The target was mouse small ubiquitin-related modifier 2.

Target sequence: MADEKPKEGVKTENNDHINLKVAGQDGSVVQFKIKRHTPLSKLMKAYCERQGLSMRQIRFRFDGQPINETDTPAQLEMEDEDTIDVFQQQTGG

Starting antibody Fv, numbered sequentially along each chain: VH: QVQLVQSGAEVKKPGASVKVSCKAFGYTFTLRYMHWVRQAPGQGLEWVGWIGFGTGRTNYAQKFQGRVTMTRDTSISTAYMELSRLRSDDTAVYYCARRLKNQPGFAIWGQGTMVTVSS VL: DIQMTQSPSSVSASVGDRVTIACRASESISKYLNWYQQRPGKAPQLLIYAASTLQSGVPSRFSGSGSGTDFTLTINSLQPEDFATYYCQQDLEAPLTFGGGTKLEIK

Structure prediction before any mutation:
């Protein structure tokens, strides 16, 4: 399989993992690599730990939809280099 | 280059259903989401919903819940939008549209399908 | 739902003029705002995404600015082909919503 087509001929890692960008309202971007069938809650927790934020204080969205704890990249049909958006949770008013 | 080609104009009576097709040409990677947007004559643009080509998952604007059904046939790169229990205010041009990979915004649009609902 | 309010609803201008169109979101959408141009009888065409990034092939006389709730599309030195209707659209969360449109007419 090595040469019949471009470097994409070795696709086992591409089928299993994707790179996702997490974008804050301040324009910041943090990149994560995650398996396509791993719940996105794992990425969300890692983002919060890395940024020093509380999960209760922020919301994650993809393509205009809130990300549920059990959603996976495969279920949301995410592609490599897709962006997840982060928003501050409103505190009541 | 990617093109979206839609089925032809439809004239329907109130209470009927319409099914609009949108076929993708020139696509070199997996179709991800197909969005549907409508525009009543002389009016603005209104998002109807999307369908994921891979999984068939859908997301509909609340206004259309219960009346719209989006489907796809991956073997012919075609998405469908069916709207039931038509009323006169469903008269509109219906567009399919999609994003480029890793880019927001609908960069690719079908030519539109006029659906006229009249008694 | 996020409402998008566009102003003005129409503008009359001459070739060579500079035109500014405003778009306001009912809540912050960060920079996830797109602008479209629609000529009569045609599908919309993407002009600008992410508030300020020009779509490939769009002339540099078009520019977008803003973040949060207030956004602006500017057309410098209008050309005859620019007379069309312009729509803003939030691209942050479903339902994806559009402004009411701004019709740009020749004076």
């Amino acid at each position: 399989m090595a040469d019949e087509k471009p470097k994409e001929g070795v696709k086992t890692e591409n089928n299993d993992h994707i790179n996702l960008k997490v974008a804050g309202q301040d324009g910041s971007v943090v990149q994560f690599k995650i398996k396509r069938h791993t719940p996105l809650s794992k990425l969300m927790k890692a983002y919060c730990e890395r940024q020093g934020l509380s999960m209760r204080q922020i919301r994650f969205r993809f393509d205009g939809q809130p990300i549920n704890e059990t959603d996976t990249p495969a279920q949301l049909e995410m592609e490599d280099e897709d962006t997840i958006d982060v928003f501050q949770q409103q505190t009541g008013g | 280059q990617v093109q979206l080609v839609q089925s032809g104009a439809e004239v329907k009576k109130p209470g009927a259903s319409v099914k609009v097709s949108c076929k993708a040409f020139g696509y070199t990677f997996t179709l991800r989401y197909m969005h549907w947007v409508r525009q009543a004559p002389g009016q603005g643009l209104e998002w109807v919903g999307w369908i994921g080509f891979g999984t068939g998952r859908t997301n509909y604007a609340q206004k259309f819940q219960g009346r719209v059904t989006m489907t796809r046939d991956t073997s012919i790169s075609t998405a469908y939008m069916e709207l039931s229990r038509l009323r006169s205010d469903d008269t509109a041009v219906y567009y399919c549209a999609r994003r480029l990979k890793n880019q927001p915004g609908f960069a690719i649009w079908g030519q539109g399908t006029m659906v006229t609902v009249s008694s | 739902d996020i409402q998008m309010t566009q102003s003005p609803s129409s503008v009359s201008a001459s070739v060579g003029d500079r035109v500014t169109i405003a778009c306001r979101a009912s809540e912050s959408i960060s920079k996830y705002l797109n602008w479209y141009q629609q000529r009569p009888g045609k599908a919309p065409q993407l002009l600008i995404y992410a508030a300020s990034t020009l779509q490939s092939g769009v002339p540099s006389r078009f520019s977008g600015s803003g973040s949060g709730t207030d956004f602006t599309l500017t057309i410098n030195s209008l050309q005859p082909e620019d007379f069309a209707t312009y729509y803003c659209q939030q691209d942050l969360e479903a339902p994806l919503t559009f402004g009411g449109g701004t019709k740009l007419e020749i004076k």

All structures and outcomes described here were computed from models of the binding interface, and none was measured.

## Trial 1

Heavy-chain K101->R ranked slightly higher than the starting design and became the parent, the design on which further mutations were made. Lysine had rested against target E79, whereas arginine formed salt bridges with E79 and D82 and hydrogen-bonded to the D80 backbone. Its broad guanidinium group probably suited this acidic loop by reaching several acceptors at once.

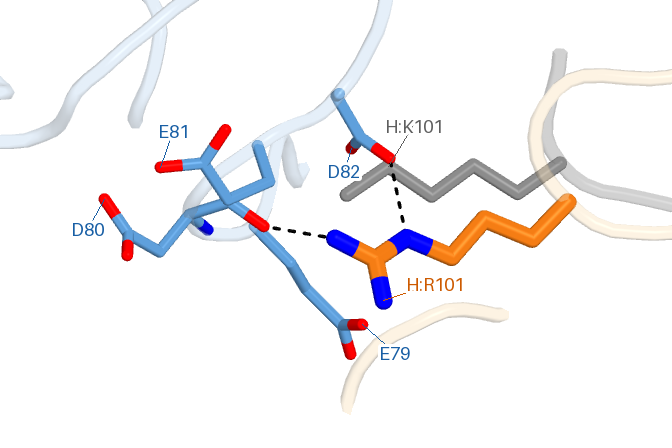
Heavy-chain K101->R is shown with the old side chain in gray, the new in orange, and target E79, D80, E81 and D82 in blue. Each close-up shows one of several predicted models, with close polar atoms joined by dashes; the description keeps to bonds found in a majority of the models.

## Trial 2

Light-chain D91->E ranked level with the parent and was not kept. This CDR-L3 position lost its backbone hydrogen bond to target R61, while light-chain E93 gained a salt bridge to the same arginine. The gains and losses may have cancelled.

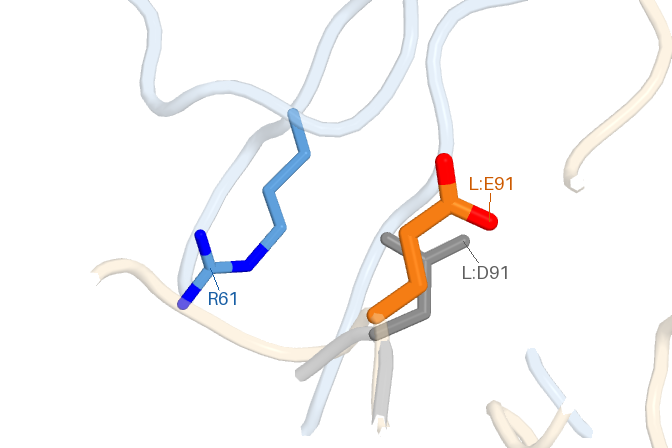
Light-chain D91->E is shown with target R61.

## Trial 3

Heavy-chain R101->Y was predicted to weaken binding greatly and was discarded. The complex could not be modelled reliably, but an uncharged ring would presumably have forfeited the arginine's salt bridges to target E79 and D82.

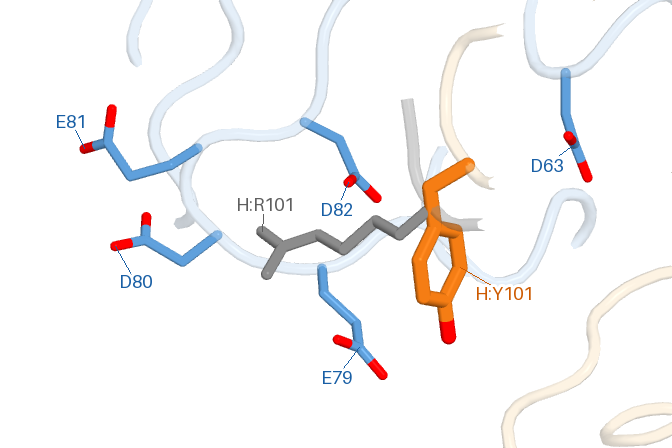
Heavy-chain R101->Y is shown with target D63 and E79 through D82.

## Trial 4

Heavy-chain L31->I was expected to help slightly and was carried forward. Both isomers only grazed target E77, but the neighbouring heavy-chain R32 gained a salt bridge with target E79. The β-branched isoleucine may therefore have acted indirectly, by adjusting CDR-H1.

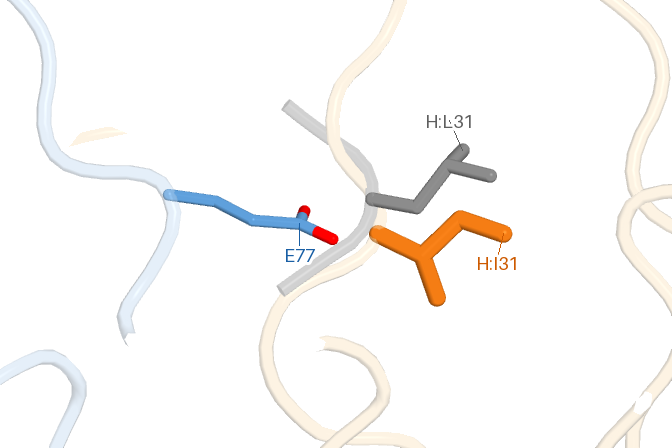
Heavy-chain L31->I is shown with target E77.

## Trial 5

Heavy-chain R57->Q / light-chain E93->Y ranked lower, and the parent stood. The tyrosine added a hydrogen bond to target R59, but the glutamine gave up the CDR-H2 salt bridge to target D71. Losing that charge pair plausibly outweighed the gains, although the trial did not separate the mutations.

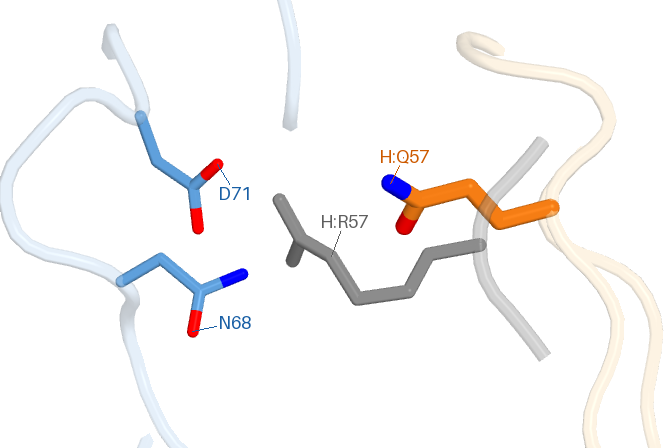
Heavy-chain R57->Q is shown with target N68 and D71.

## Trial 6

Heavy-chain T55->I / light-chain A94->N was predicted to strengthen binding, and both mutations entered the parent. Isoleucine lay against target Q75 as threonine had, offering more nonpolar surface. Asparagine hydrogen-bonded to target Q65, where alanine had made no lasting contact. Either change, or both, could have supplied the benefit.

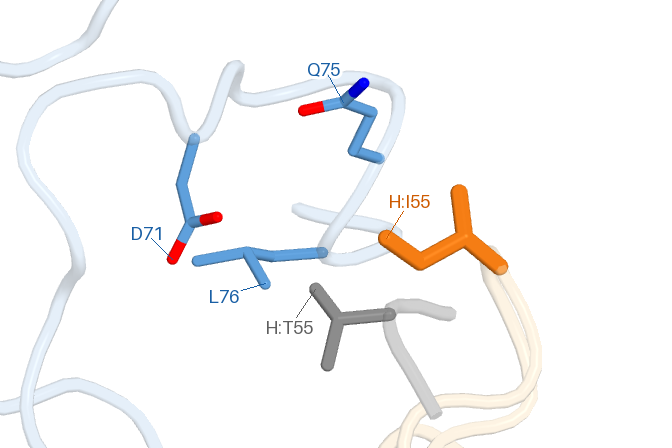
Heavy-chain T55->I is shown with target D71, Q75 and L76.

## Trial 7

Heavy-chain T28->Y left the ranking essentially unchanged and was not adopted. A glancing contact with target E79 gave way to an equally faint one with D3, suggesting that this CDR-H1 side chain contributed little directly.

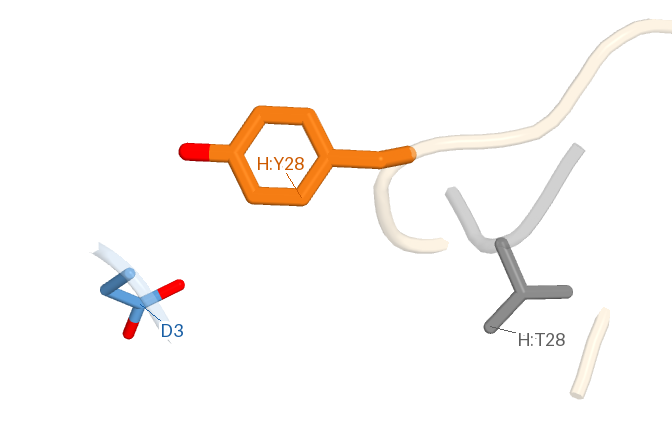
Heavy-chain T28->Y is shown with target D3.

## Trial 8

Heavy-chain Y33->F / light-chain L96->R was expected neither to help nor to hurt, so the parent remained. Phenylalanine preserved the packing against target D63 and Q65, suggesting that the hydroxyl was dispensable. Arginine gained a hydrogen bond to the target G64 backbone, perhaps offset by repulsion from nearby target R61.

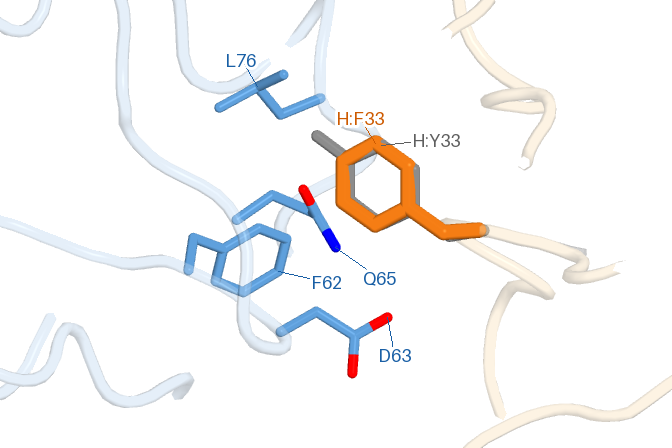
Heavy-chain Y33->F is shown with target F62, D63, Q65 and L76.

## Trial 9

Heavy-chain R57->M ranked far lower and was rejected. No dependable binding mode emerged. Methionine is long but, like the glutamine of trial 5, uncharged, so both results pointed to a need for the salt bridge with target D71.

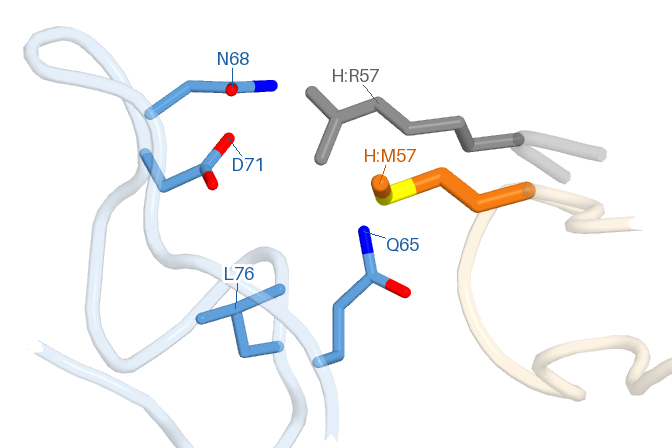
Heavy-chain R57->M is shown with target Q65, N68, D71 and L76.

## Trial 10

Light-chain N94->T was expected to hurt considerably and was dropped. Threonine merely brushed target G64 and Q65, losing the hydrogen bond to Q65, possibly because its hydroxyl lacked the amide's reach. Contacts also shifted elsewhere: heavy-chain R32 left target F62 and E79 and paired with D63.

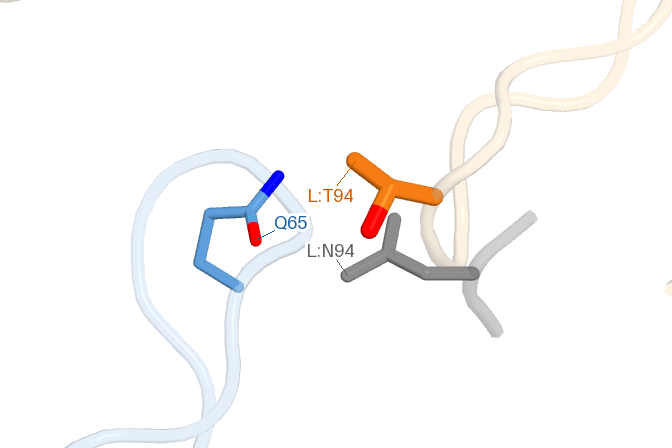
Light-chain N94->T is shown with target Q65.

## Trial 11

Heavy-chain G54->N / light-chain Y32->M ranked far below the parent and was set aside. The glycine had skirted target Q75 and E77, and the CDR-L1 tyrosine had packed against target F87. Crowding in CDR-H2 or lost aromatic packing could have been responsible, but there was no reliable structure to distinguish them.

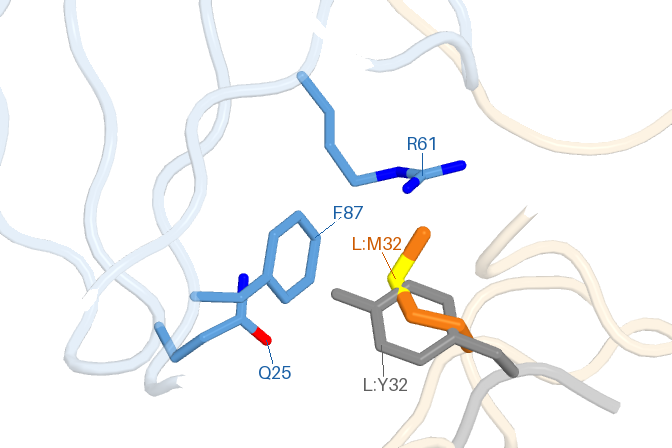
Light-chain Y32->M is shown with target Q25, R61 and F87.

## Trial 12

Heavy-chain N102->H / light-chain Y32->N was predicted to weaken binding sharply and was not retained. The antibody could not be placed with confidence. The pair replaced both an amide bonded to the target T83 backbone and the ring lying against target F87, and either loss might have mattered.

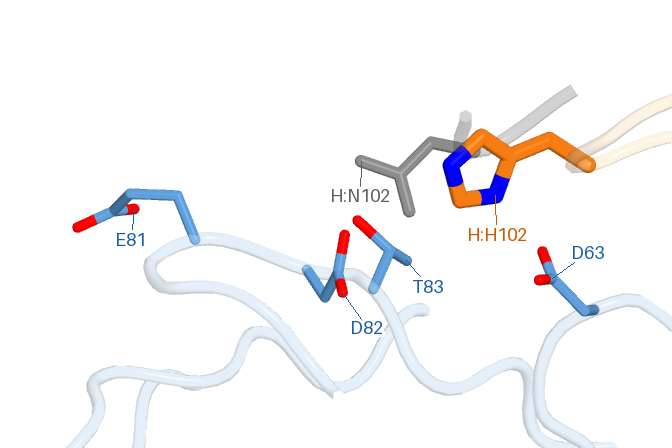
Heavy-chain N102->H is shown with target D63, E81, D82 and T83.

## Trial 13

Light-chain K31->N/N94->F ranked much lower and was discarded. Its placement on the target was uncertain. The lysine had made no stable contact, whereas phenylalanine could not reproduce the asparagine's hydrogen bond to target Q65. Given trial 10, position 94 was the likelier cause.

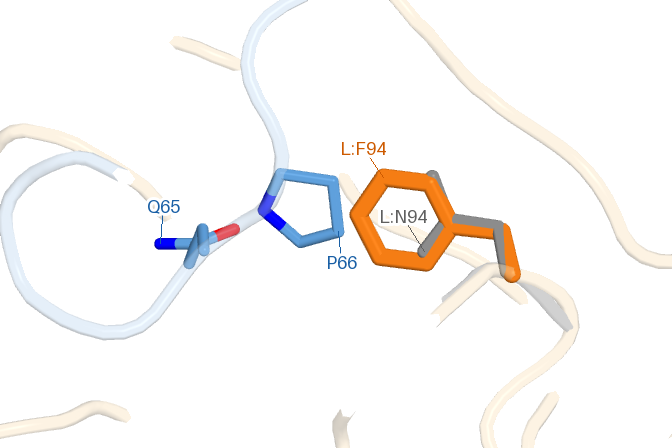
Light-chain N94->F is shown with target Q65 and P66.

## Trial 14

Heavy-chain F29->Y / light-chain D91->F was expected to hurt, and neither mutation was kept. Position 29 still only grazed target E79, and position 91 retained its backbone hydrogen bond to target R61. The contacts did not explain the decline.

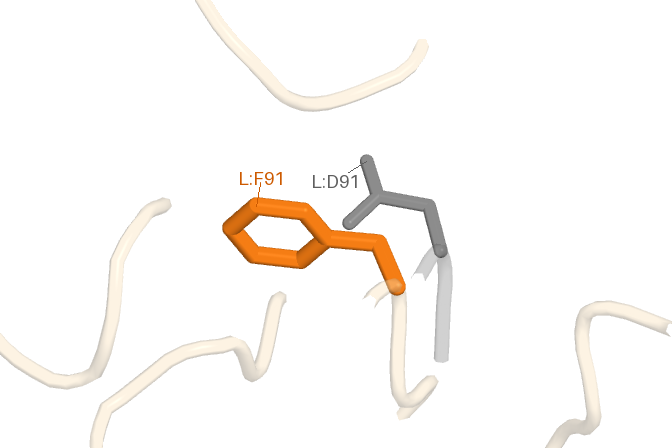
Light-chain D91->F is shown, with no target residue near enough to draw.

## Trial 15

With heavy-chain G54->K/N102->Y, the design ranked far lower, leaving the parent in place. No trustworthy complex was obtained. Although lysine might have complemented target E77, added bulk there or at the CDR-H3 contact with target T83 may have prevented a close fit.

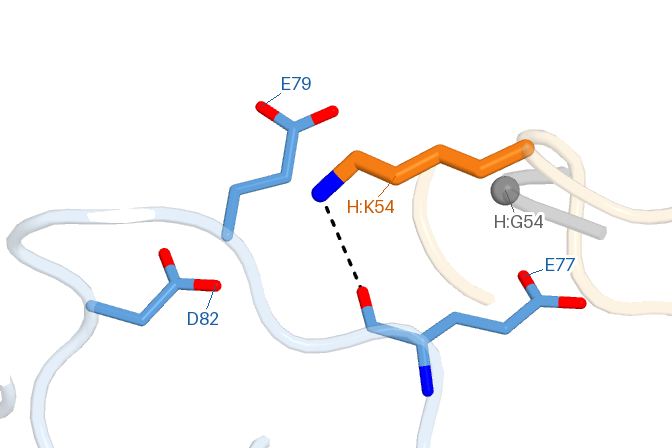
Heavy-chain G54->K is shown with target E77, E79 and D82.

## Trial 16

Heavy-chain L100->E was predicted to strengthen binding and gave the new parent. Like leucine, glutamate made only marginal contact with target D63. However, heavy-chain Y33 gained a backbone hydrogen bond to D63, and heavy-chain N102 settled against target T83. The benefit thus seemed indirect, perhaps arising from the conformation of CDR-H3.

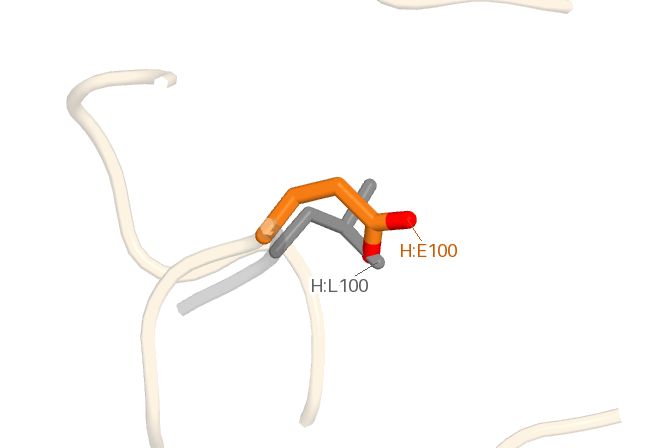
Heavy-chain L100->E is shown, with no target residue near enough to draw.

## Trial 17

Heavy-chain Y33->D/N102->G was expected to hurt severely and was rejected. Aspartate replaced a ring packed against target D63 and Q65 with a negative charge beside D63. Glycine lost both the hydrogen bond and the packing at target T83. Repulsion and lost contact probably both contributed.

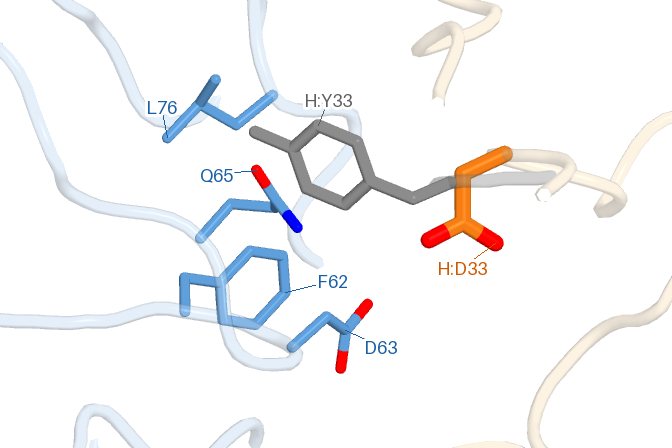
Heavy-chain Y33->D is shown with target F62, D63, Q65 and L76.

## Trial 18

Light-chain E93->Y ranked alongside the parent and was not carried forward. It exchanged a faint contact with target R61 for a hydrogen bond to target Q89, without evident benefit. Its neutrality here, albeit in a later parent, suggested that heavy-chain R57->Q had caused the decline in trial 5.

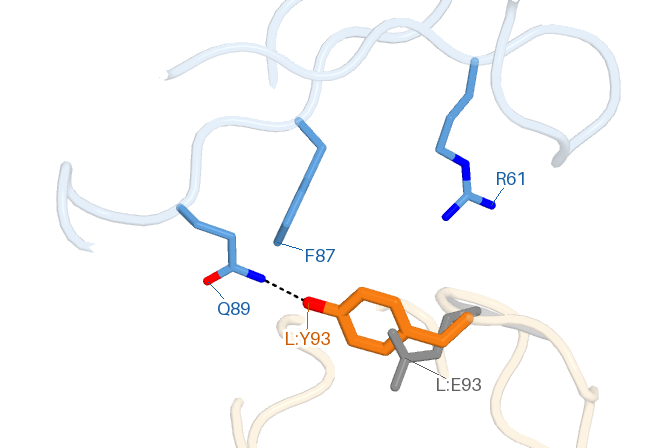
Light-chain E93->Y is shown with target R61, F87 and Q89.

## Trial 19

Heavy-chain G54->D/R101->N was predicted to weaken binding greatly and was not adopted. No convincing bound arrangement was found. In the parent, the arginine had engaged target D82 and the D80 backbone. Removing its charge while adding a carboxylate near target E77 probably suited this acidic surface poorly.

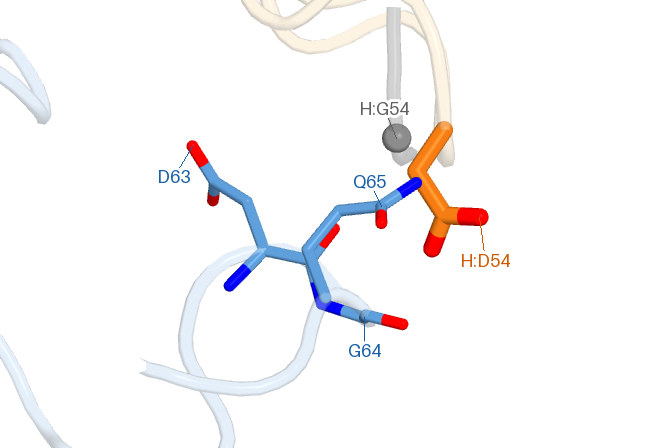
Heavy-chain G54->D is shown with target D63, G64 and Q65.

## The resulting design and the target's preferences

The best design came from trial 16 and ranked far higher than the start, with a confidently predicted interface. It carried heavy-chain L31->I/T55->I/L100->E/K101->R and light-chain A94->N.

Final sequence: VH: QVQLVQSGAEVKKPGASVKVSCKAFGYTFTIRYMHWVRQAPGQGLEWVGWIGFGIGRTNYAQKFQGRVTMTRDTSISTAYMELSRLRSDDTAVYYCARRERNQPGFAIWGQGTMVTVSS VL: DIQMTQSPSSVSASVGDRVTIACRASESISKYLNWYQQRPGKAPQLLIYAASTLQSGVPSRFSGSGSGTDFTLTINSLQPEDFATYYCQQDLENPLTFGGGTKLEIK

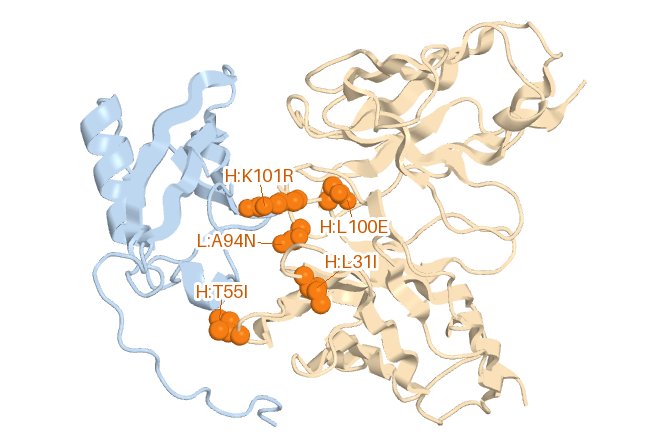
The final complex is shown with the target in pale blue, the binder in pale orange, and side chains that differ from the start as orange spheres.

The predictions favored heavy-chain arginines facing the target's acidic loops: R32 at E79 and D82, R57 at D71, R99 at D63, and R101 at D82 and the D80 backbone. Around target Q65, they favored an aromatic ring at heavy-chain 33 and a hydrogen-bonding amide at light-chain 94, alongside the unvaried heavy-chain W50. Heavy-chain I31 and E100 appeared to help through neighbouring contacts.

Evidence from paired mutations alone supported heavy-chain isoleucine at 55 against target Q75, glycine at 54, and asparagine at 102 against target T83, as well as light-chain tyrosine at 32 against target F87. The changes to avoid were uncharged replacements for heavy-chain R57 or R101 and loss of the light-chain N94 amide. Less certainly, the predictions also disfavored a side chain at heavy-chain 54 and an acidic residue at heavy-chain 33, beside target D63.